Interviewer: The target is a Type VI secretion protein from Neisseria: MEINRLKNKFYLSVFIILLSNSISSYAKSNEIIKNRQLLKNYGIAHCIAKFGEGEWLKKDLGNAKSLYFQAGSYHGDALKHIDRYFGKEMANSKEADSENNPLIFHKCLTIYNSPKYQKFINGLVK

The starting nanobody is: QVQLVESGGGSVQAGGSLRLSCAASGVTLEEWSMGWFRQAPGKQREFVAAIKRTGGITYYADSVKGRFTITRDNAKNTMYLQMDSLKPEDTAVYYCNAVLSPWIPRLKLYWGQGTQVTVSS

Predicted starting complex, target first:
């Protein structure tokens, strides 16, 4: 009877320790994923605001960029890397419609959805 | 309970200066990122300046860069906006905010009540 109570206390203590470690690992992994998504979303808002037109939209996207920046904990240098990345990718994009409209939203969204962009984001936020 | 209380608004001539304060409770500047937005009557609320919870890194709207300075005092749990070289187009209600992302893509966002800034020509 007393031996069984000691075993139960031991198993409960080990369970609490293991649960605490799992909670800590989950919280850290979730923080990384969250910061990657915030920086990734900063990037498409930046792309559309920089290369698109329309004062209302630029202001709205500027507000979104600010909120994604505020909420994130990624390094400040990441924003310069984002600007450079989209500058290069947009300069290399040749898509236009049959009337030579530049399709800015489509180009920005194509870059945003690319595996190359996700790998770039993952490298900036570890 | 989260509260953000702005102060320091008022009227000033063009070229003048004002210093806004945002006293926070229920959030901490070490855990939450803070910022300033403004809204003129009949216009969309627009971003002005922000300061990141980590590292104290700052970010400014192009229209205020070089004229406005955001700072914080963690001991007082208070954020400041020093506004220099004020222009009539800076006339607005100024709001402070606090932002945290608990999970993607959710943003937790609190606003203050606002403080009026009026810049006359």
């Amino acid at each position: 009877m007393e031996i069984n109570r000691l075993k139960n206390k031991f198993y409960l203590s080990v369970f609490i320790i293991l649960l605490s470690n799992s909670i800590s690992s989950y919280a850290k992994s979730n923080e990384i994923i969250k910061n990657r998504q915030l920086l990734k979303n900063y990037g498409i808002a930046h792309c559309i605001a920089k290369f698109g037109e329309g004062e209302w939209l630029k202001k709205d996207l500027g507000n979104a960029k600010s909120l994604y920046f505020q909420a994130g904990s990624y390094h400040g240098d990441a924003l310069k890397h984002i600007d450079r990345y989209f500058g290069k990718e947009m300069a290399n994009s040749k898509e236009a419609d049959s009337e030579n409209n530049p399709l800015i939203f489509h180009k920005c969204l194509t870059i945003y959805n690319s595996p190359k962009y996700q790998k770039f984001i993952n490298g900036l936020v570890k | 309970q989260v509260q953000l209380v702005e102060s320091g608004g008022g009227s000033v001539q063009a070229g003048g200066s004002l210093r806004l304060s945002c006293a926070a409770s229920g959030v901490t500047l070490e855990e939450w990122s803070m910022g300033w937005f403004r809204q003129a009557p009949g216009k969309q609320r627009e971003f002005v300046a922000a300061i990141k919870r980590t590292g104290g890194i700052t970010y400014y709207a192009d229209s205020v860069k070089g004229r406005f300075t955001i700072t914080r005092d963690n001991a007082k749990n208070t954020m400041y906006l020093q506004m220099d070289s004020l222009k009539p187009e800076d006339t607005a209600v100024y709001y402070c905010n606090a932002v945290l992302s608990p999970w993607i893509p959710r943003l937790k966002l609190y606003w203050g009540q606002g403080t009026q800034v009026t810049v006359s020509s």

Where do they meet?

Designer: On a mostly helical target surface that includes Lys34, Gln37 and Leu67 to Ala71, beside the Gly72 to His75 loop. Numbering is sequential along each chain, without an antibody scheme. However plausible they seem, all structures and binding effects here are computed, not measured.

Interviewer: The first step pairs S33Y with A50L. Binder Ser33 and Ala50 both rest against target Gln70, and Ser33 hydrogen-bonds to its backbone. What happens?

Designer: Predicted binding is reduced, and no reliable pose emerges. Larger side chains may crowd Gln70, though neither substitution can be blamed individually.

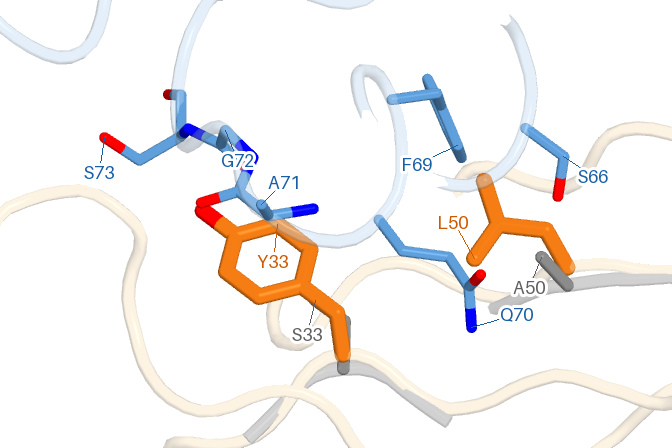
S33Y and A50L, overlaid on the earlier pose near target Phe69 and Gln70, with old side chains gray, new ones orange and target residues blue. Here and below, any dashes link polar atoms that lie close in one sampled model; the text counts only contacts that most of the models share.

Interviewer: What about K52R with G55D? Binder Lys52 touches target Phe69 and hydrogen-bonds to the backbone of Phe69 and Gly72, while binder Gly55 has no lasting contact.

Designer: Predicted binding is improved, so both enter the parent sequence, the best design so far. Arg52 lies against target Phe69 and Ser73 and hydrogen-bonds to the Tyr74 backbone, while Asp55 only grazes Tyr74. Binder Thr54 gains contact with target Ser73, though binder Met34 and Ile104 lose theirs. Arginine's reach may suit this loop, but the credit belongs to the pair.

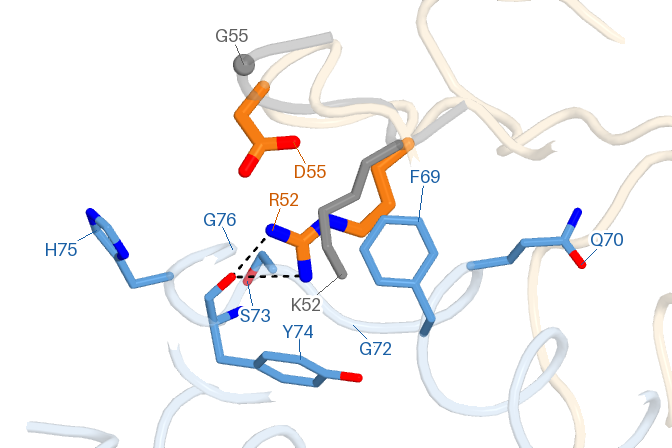
K52R and G55D beside target Phe69, Ser73 and Tyr74.

Interviewer: And G35D, where the binder's glycine just brushes target Gln70?

Designer: Predicted binding is sharply reduced, with no dependable pose. There is probably little room for a side chain, and burying a charge could add to the cost.

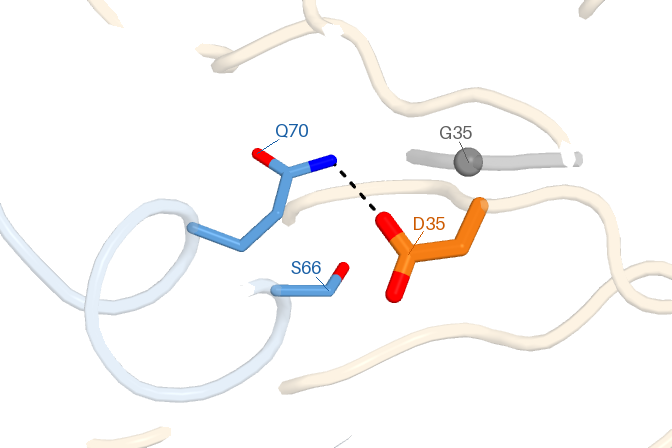
G35D near target Ser66 and Gln70.

Interviewer: Binder Val99 sits against target Gln70. How does V99T fare?

Designer: It reduces predicted binding and leaves the pose uncertain. Threonine has nearly valine's shape but trades a methyl for a hydroxyl, which suggests this spot prefers a nonpolar group.

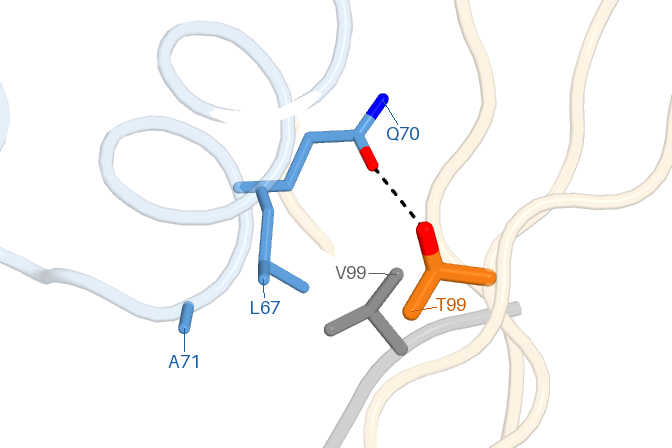
V99T near target Leu67, Gln70 and Ala71.

Interviewer: Binder Tyr59 hydrogen-bonds to target Tyr42 and touches Phe69 and Leu79. What does Y59I do?

Designer: Predicted binding is essentially unchanged, and the parent sequence stays. Ile59 gives up the hydrogen bond but nestles against target Ser66 and Phe69. That packing, with small gains elsewhere, may compensate.

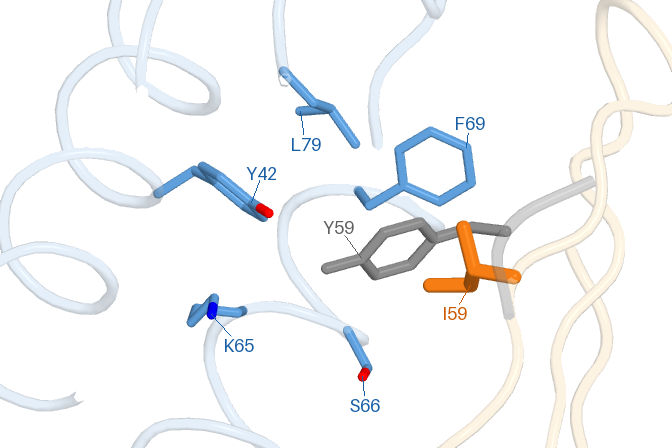
Y59I among target Tyr42, Ser66, Phe69 and Leu79.

Interviewer: In the current parent sequence, Leu107 makes no consistent target contact. What comes of L107F?

Designer: Here predicted binding is improved, and the substitution is carried forward. Phe107 settles against target Leu38, Leu67, Tyr68 and Ala71. The broad ring apparently covers a hydrophobic patch that leucine does not hold steadily.

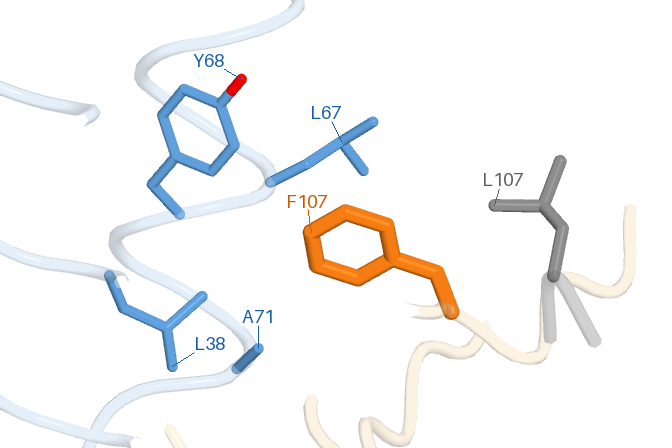
L107F with target Leu38, Leu67, Tyr68 and Ala71.

Interviewer: Binder Val99 now touches target Leu67 as well as Gln70. What about V99D?

Designer: The result is greatly reduced predicted binding. Asp99 finds no stable contact, binder Asn97 loses its hydrogen bond to target Gln70, and binder Phe107 leaves target Leu38. As with threonine, polarity seems unwelcome, and stripping water from a charged group is likely costlier still.

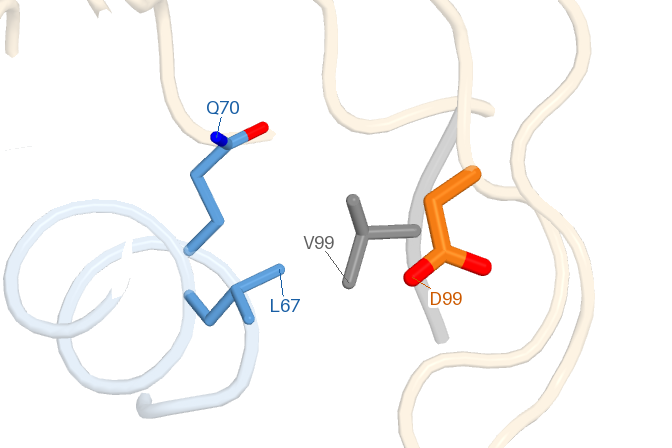
V99D beside target Leu67 and Gln70.

Interviewer: Binder Gly35 still lightly touches target Gln70. How does G35N compare?

Designer: Predicted binding is severely reduced, and the pose is unreliable. Asparagine is neutral and about aspartate's size, so charge alone cannot explain both results. Lack of space is the likelier cause.

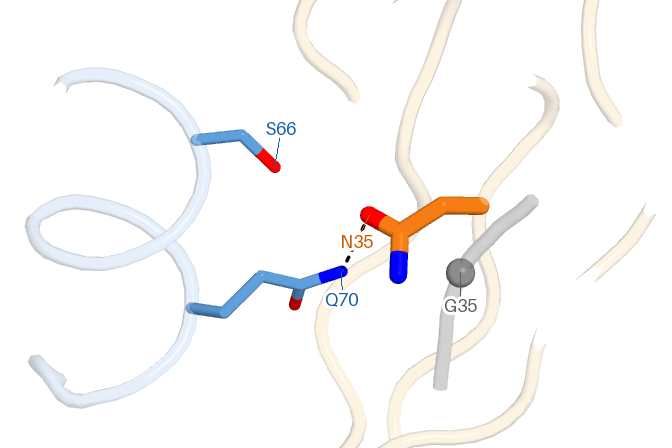
G35N near target Ser66 and Gln70.

Interviewer: Binder Arg52 contacts target Phe69, Gln70, Gly72 and Ser73, and hydrogen-bonds to the Tyr74 backbone. What follows from R52G?

Designer: Predicted binding stays about the same, so arginine remains. Gly52 hardly reaches target Phe69, but binder Arg53 forms a salt bridge with target Glu31, and binder Thr54 hydrogen-bonds to target Ser73. Neighbors may make up the loss, which cautions against crediting arginine alone for the earlier gain.

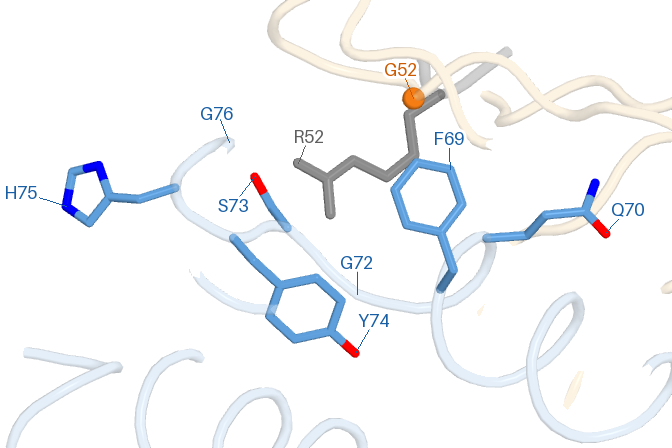
R52G beside target Phe69, Gly72, Ser73 and Tyr74.

Interviewer: Take Y59V with S101G. Binder Tyr59 hydrogen-bonds to target Tyr42 and touches Ser66, Phe69 and Leu79, while binder Ser101's backbone hydrogen-bonds to target Lys34.

Designer: Together they leave predicted binding strongly reduced, without a trustworthy pose. Valine may cover too little surface where isoleucine suffices, or glycine may loosen the binder's CDR3 loop. This step cannot separate the two.

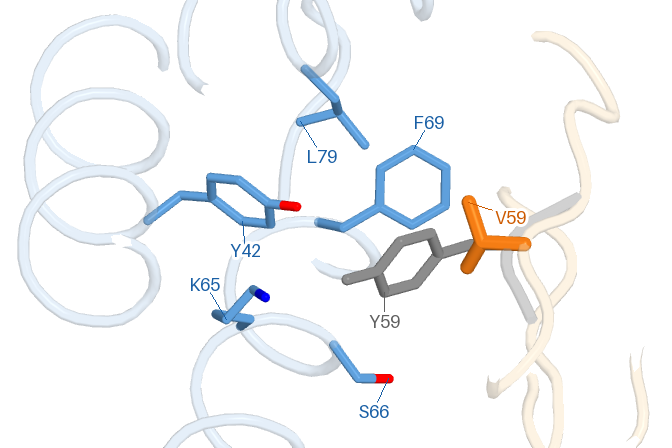
Y59V near target Tyr42, Ser66, Phe69 and Leu79.

Interviewer: Binder Pro105 has no persistent contact with the target. What about P105L?

Designer: Predicted binding is greatly improved, and Leu105 joins the parent sequence. It leans on target Gln37, while binder Ala50 gains contact with target Phe69. That seems modest for so large an effect, so releasing proline's backbone constraint may also help CDR3 settle.

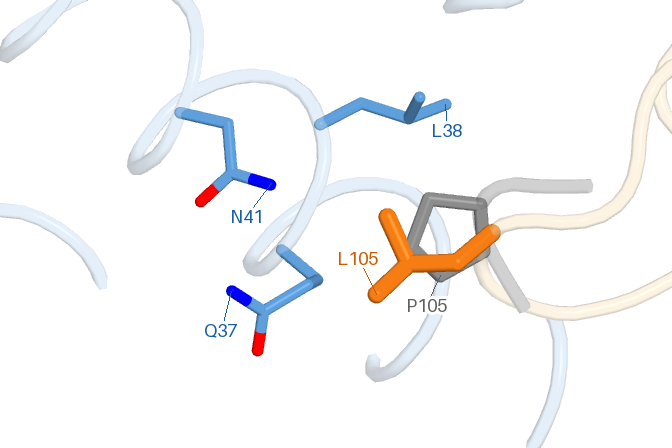
P105L near target Gln37, Leu38 and Asn41.

Interviewer: Now N97F with F107M. Binder Asn97 hydrogen-bonds to target Gln70, and binder Phe107 covers target Leu38, Leu67, Tyr68 and Ala71.

Designer: This pair markedly reduces predicted binding. Phe97 touches target Leu67 but cannot make the hydrogen bond, and Met107 misses target Leu38. Binder Ala50 and Ile57 leave target Phe69, and binder Arg53 nears the like-charged target Lys34. The interface seems to shift, and either substitution could be responsible.

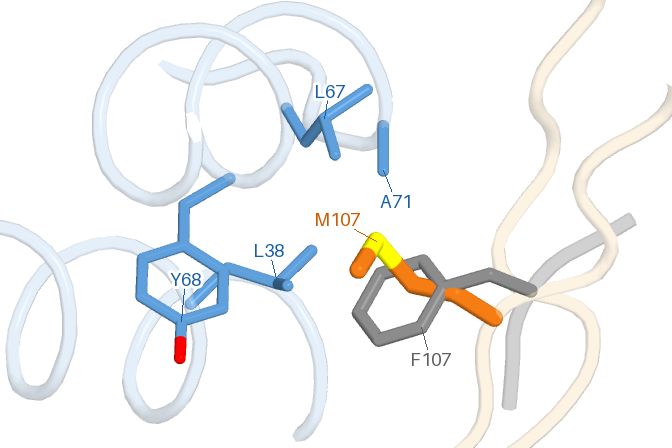
F107M with target Leu38, Leu67, Tyr68 and Ala71.

Interviewer: And W32L with I104F? Binder Trp32 makes no steady contact, and binder Ile104 rests on target Gln37.

Designer: Predicted binding is practically unchanged, so neither is kept. Leu32 also lacks stable contact, while Phe104 spreads over target Ile33, Lys34 and Gln37. The contacts don't explain why that wider coverage brings no net gain.

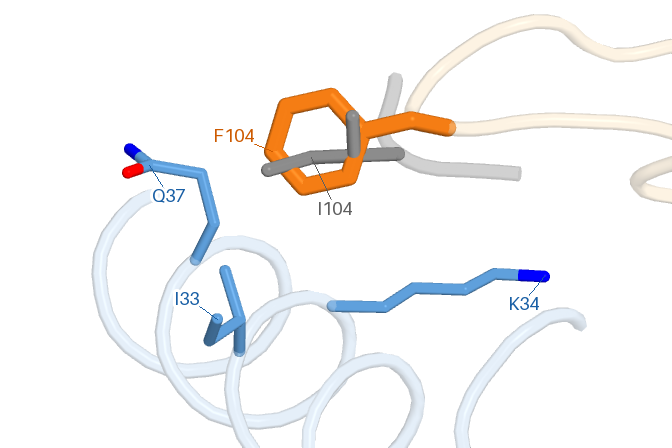
I104F beside target Ile33, Lys34 and Gln37.

Interviewer: What about R53Y with S101Y? Binder Arg53 only skims target Glu31, and binder Ser101 keeps its backbone hydrogen bond to target Lys34.

Designer: Predicted binding ends up heavily reduced. Tyr53 holds no contact. Tyr101 presses against target Lys34, Leu38 and Ala71, but the hydrogen bond goes, as does binder Leu105's contact with target Gln37. The ring may displace CDR3, although losing arginine's charge could matter too.

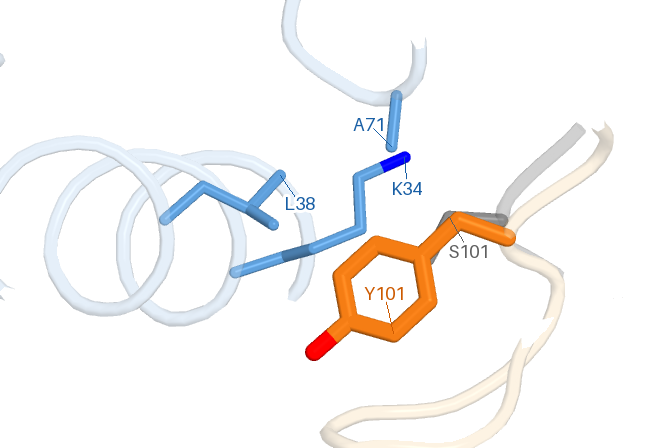
S101Y near target Lys34, Leu38 and Ala71.

Interviewer: Consider Y59F with I104T. Binder Tyr59 hydrogen-bonds to target Tyr42 and touches it along with Lys65, Ser66, Phe69 and Leu79. Binder Ile104 lies on target Gln37.

Designer: With these, predicted binding is reduced. Phe59 keeps the packing without the hydrogen bond, and Thr104 has no lasting contact. Since isoleucine at 59 also lacks that bond at little cost, position 104 is the likelier cause, though this step does not isolate it.

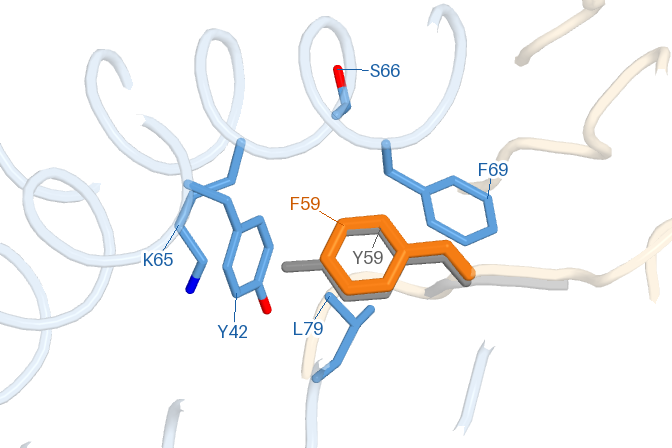
Y59F among target Tyr42, Lys65, Ser66, Phe69 and Leu79.

Interviewer: Which design comes out best?

Designer: The one carrying K52R, G55D, P105L and L107F, which has a confidently modelled interface and greatly improved predicted binding over the start: QVQLVESGGGSVQAGGSLRLSCAASGVTLEEWSMGWFRQAPGKQREFVAAIRRTDGITYYADSVKGRFTITRDNAKNTMYLQMDSLKPEDTAVYYCNAVLSPWILRFKLYWGQGTQVTVSS

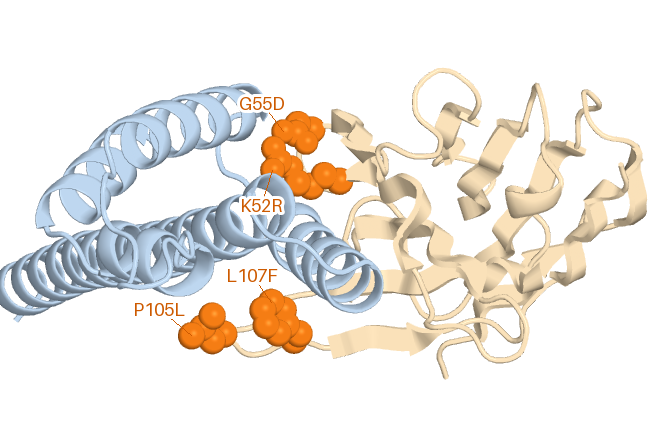
The whole final complex, with the target pale blue, the binder pale orange and side chains that differ from the start as orange spheres.

Interviewer: So what does this target want from a binder?

Designer: The predictions favor hydrophobic side chains in CDR3: phenylalanine at binder position 107 over target Leu38, Leu67, Tyr68 and Ala71, leucine at 105 against target Gln37, and valine at 99 beside target Leu67. Around target Gln70 they favor a close fit, with glycine at binder position 35 and, less certainly, small Ser33 and Ala50 and hydrogen-bonding Asn97. Binder framework residues 44 to 47 hold target Trp56, Lys59 and Asn63, though no step tests them.

Binder position 59 accepts tyrosine or isoleucine against target Phe69, and 104 accepts isoleucine or phenylalanine. Arg52 with Asp55 is favored by the target's loop, although the arginine appears replaceable. The predictions argue against adding a side chain at 35 or polarity at 99 and, from paired substitutions only, against replacing Ser101 or adding bulk around target Gln70.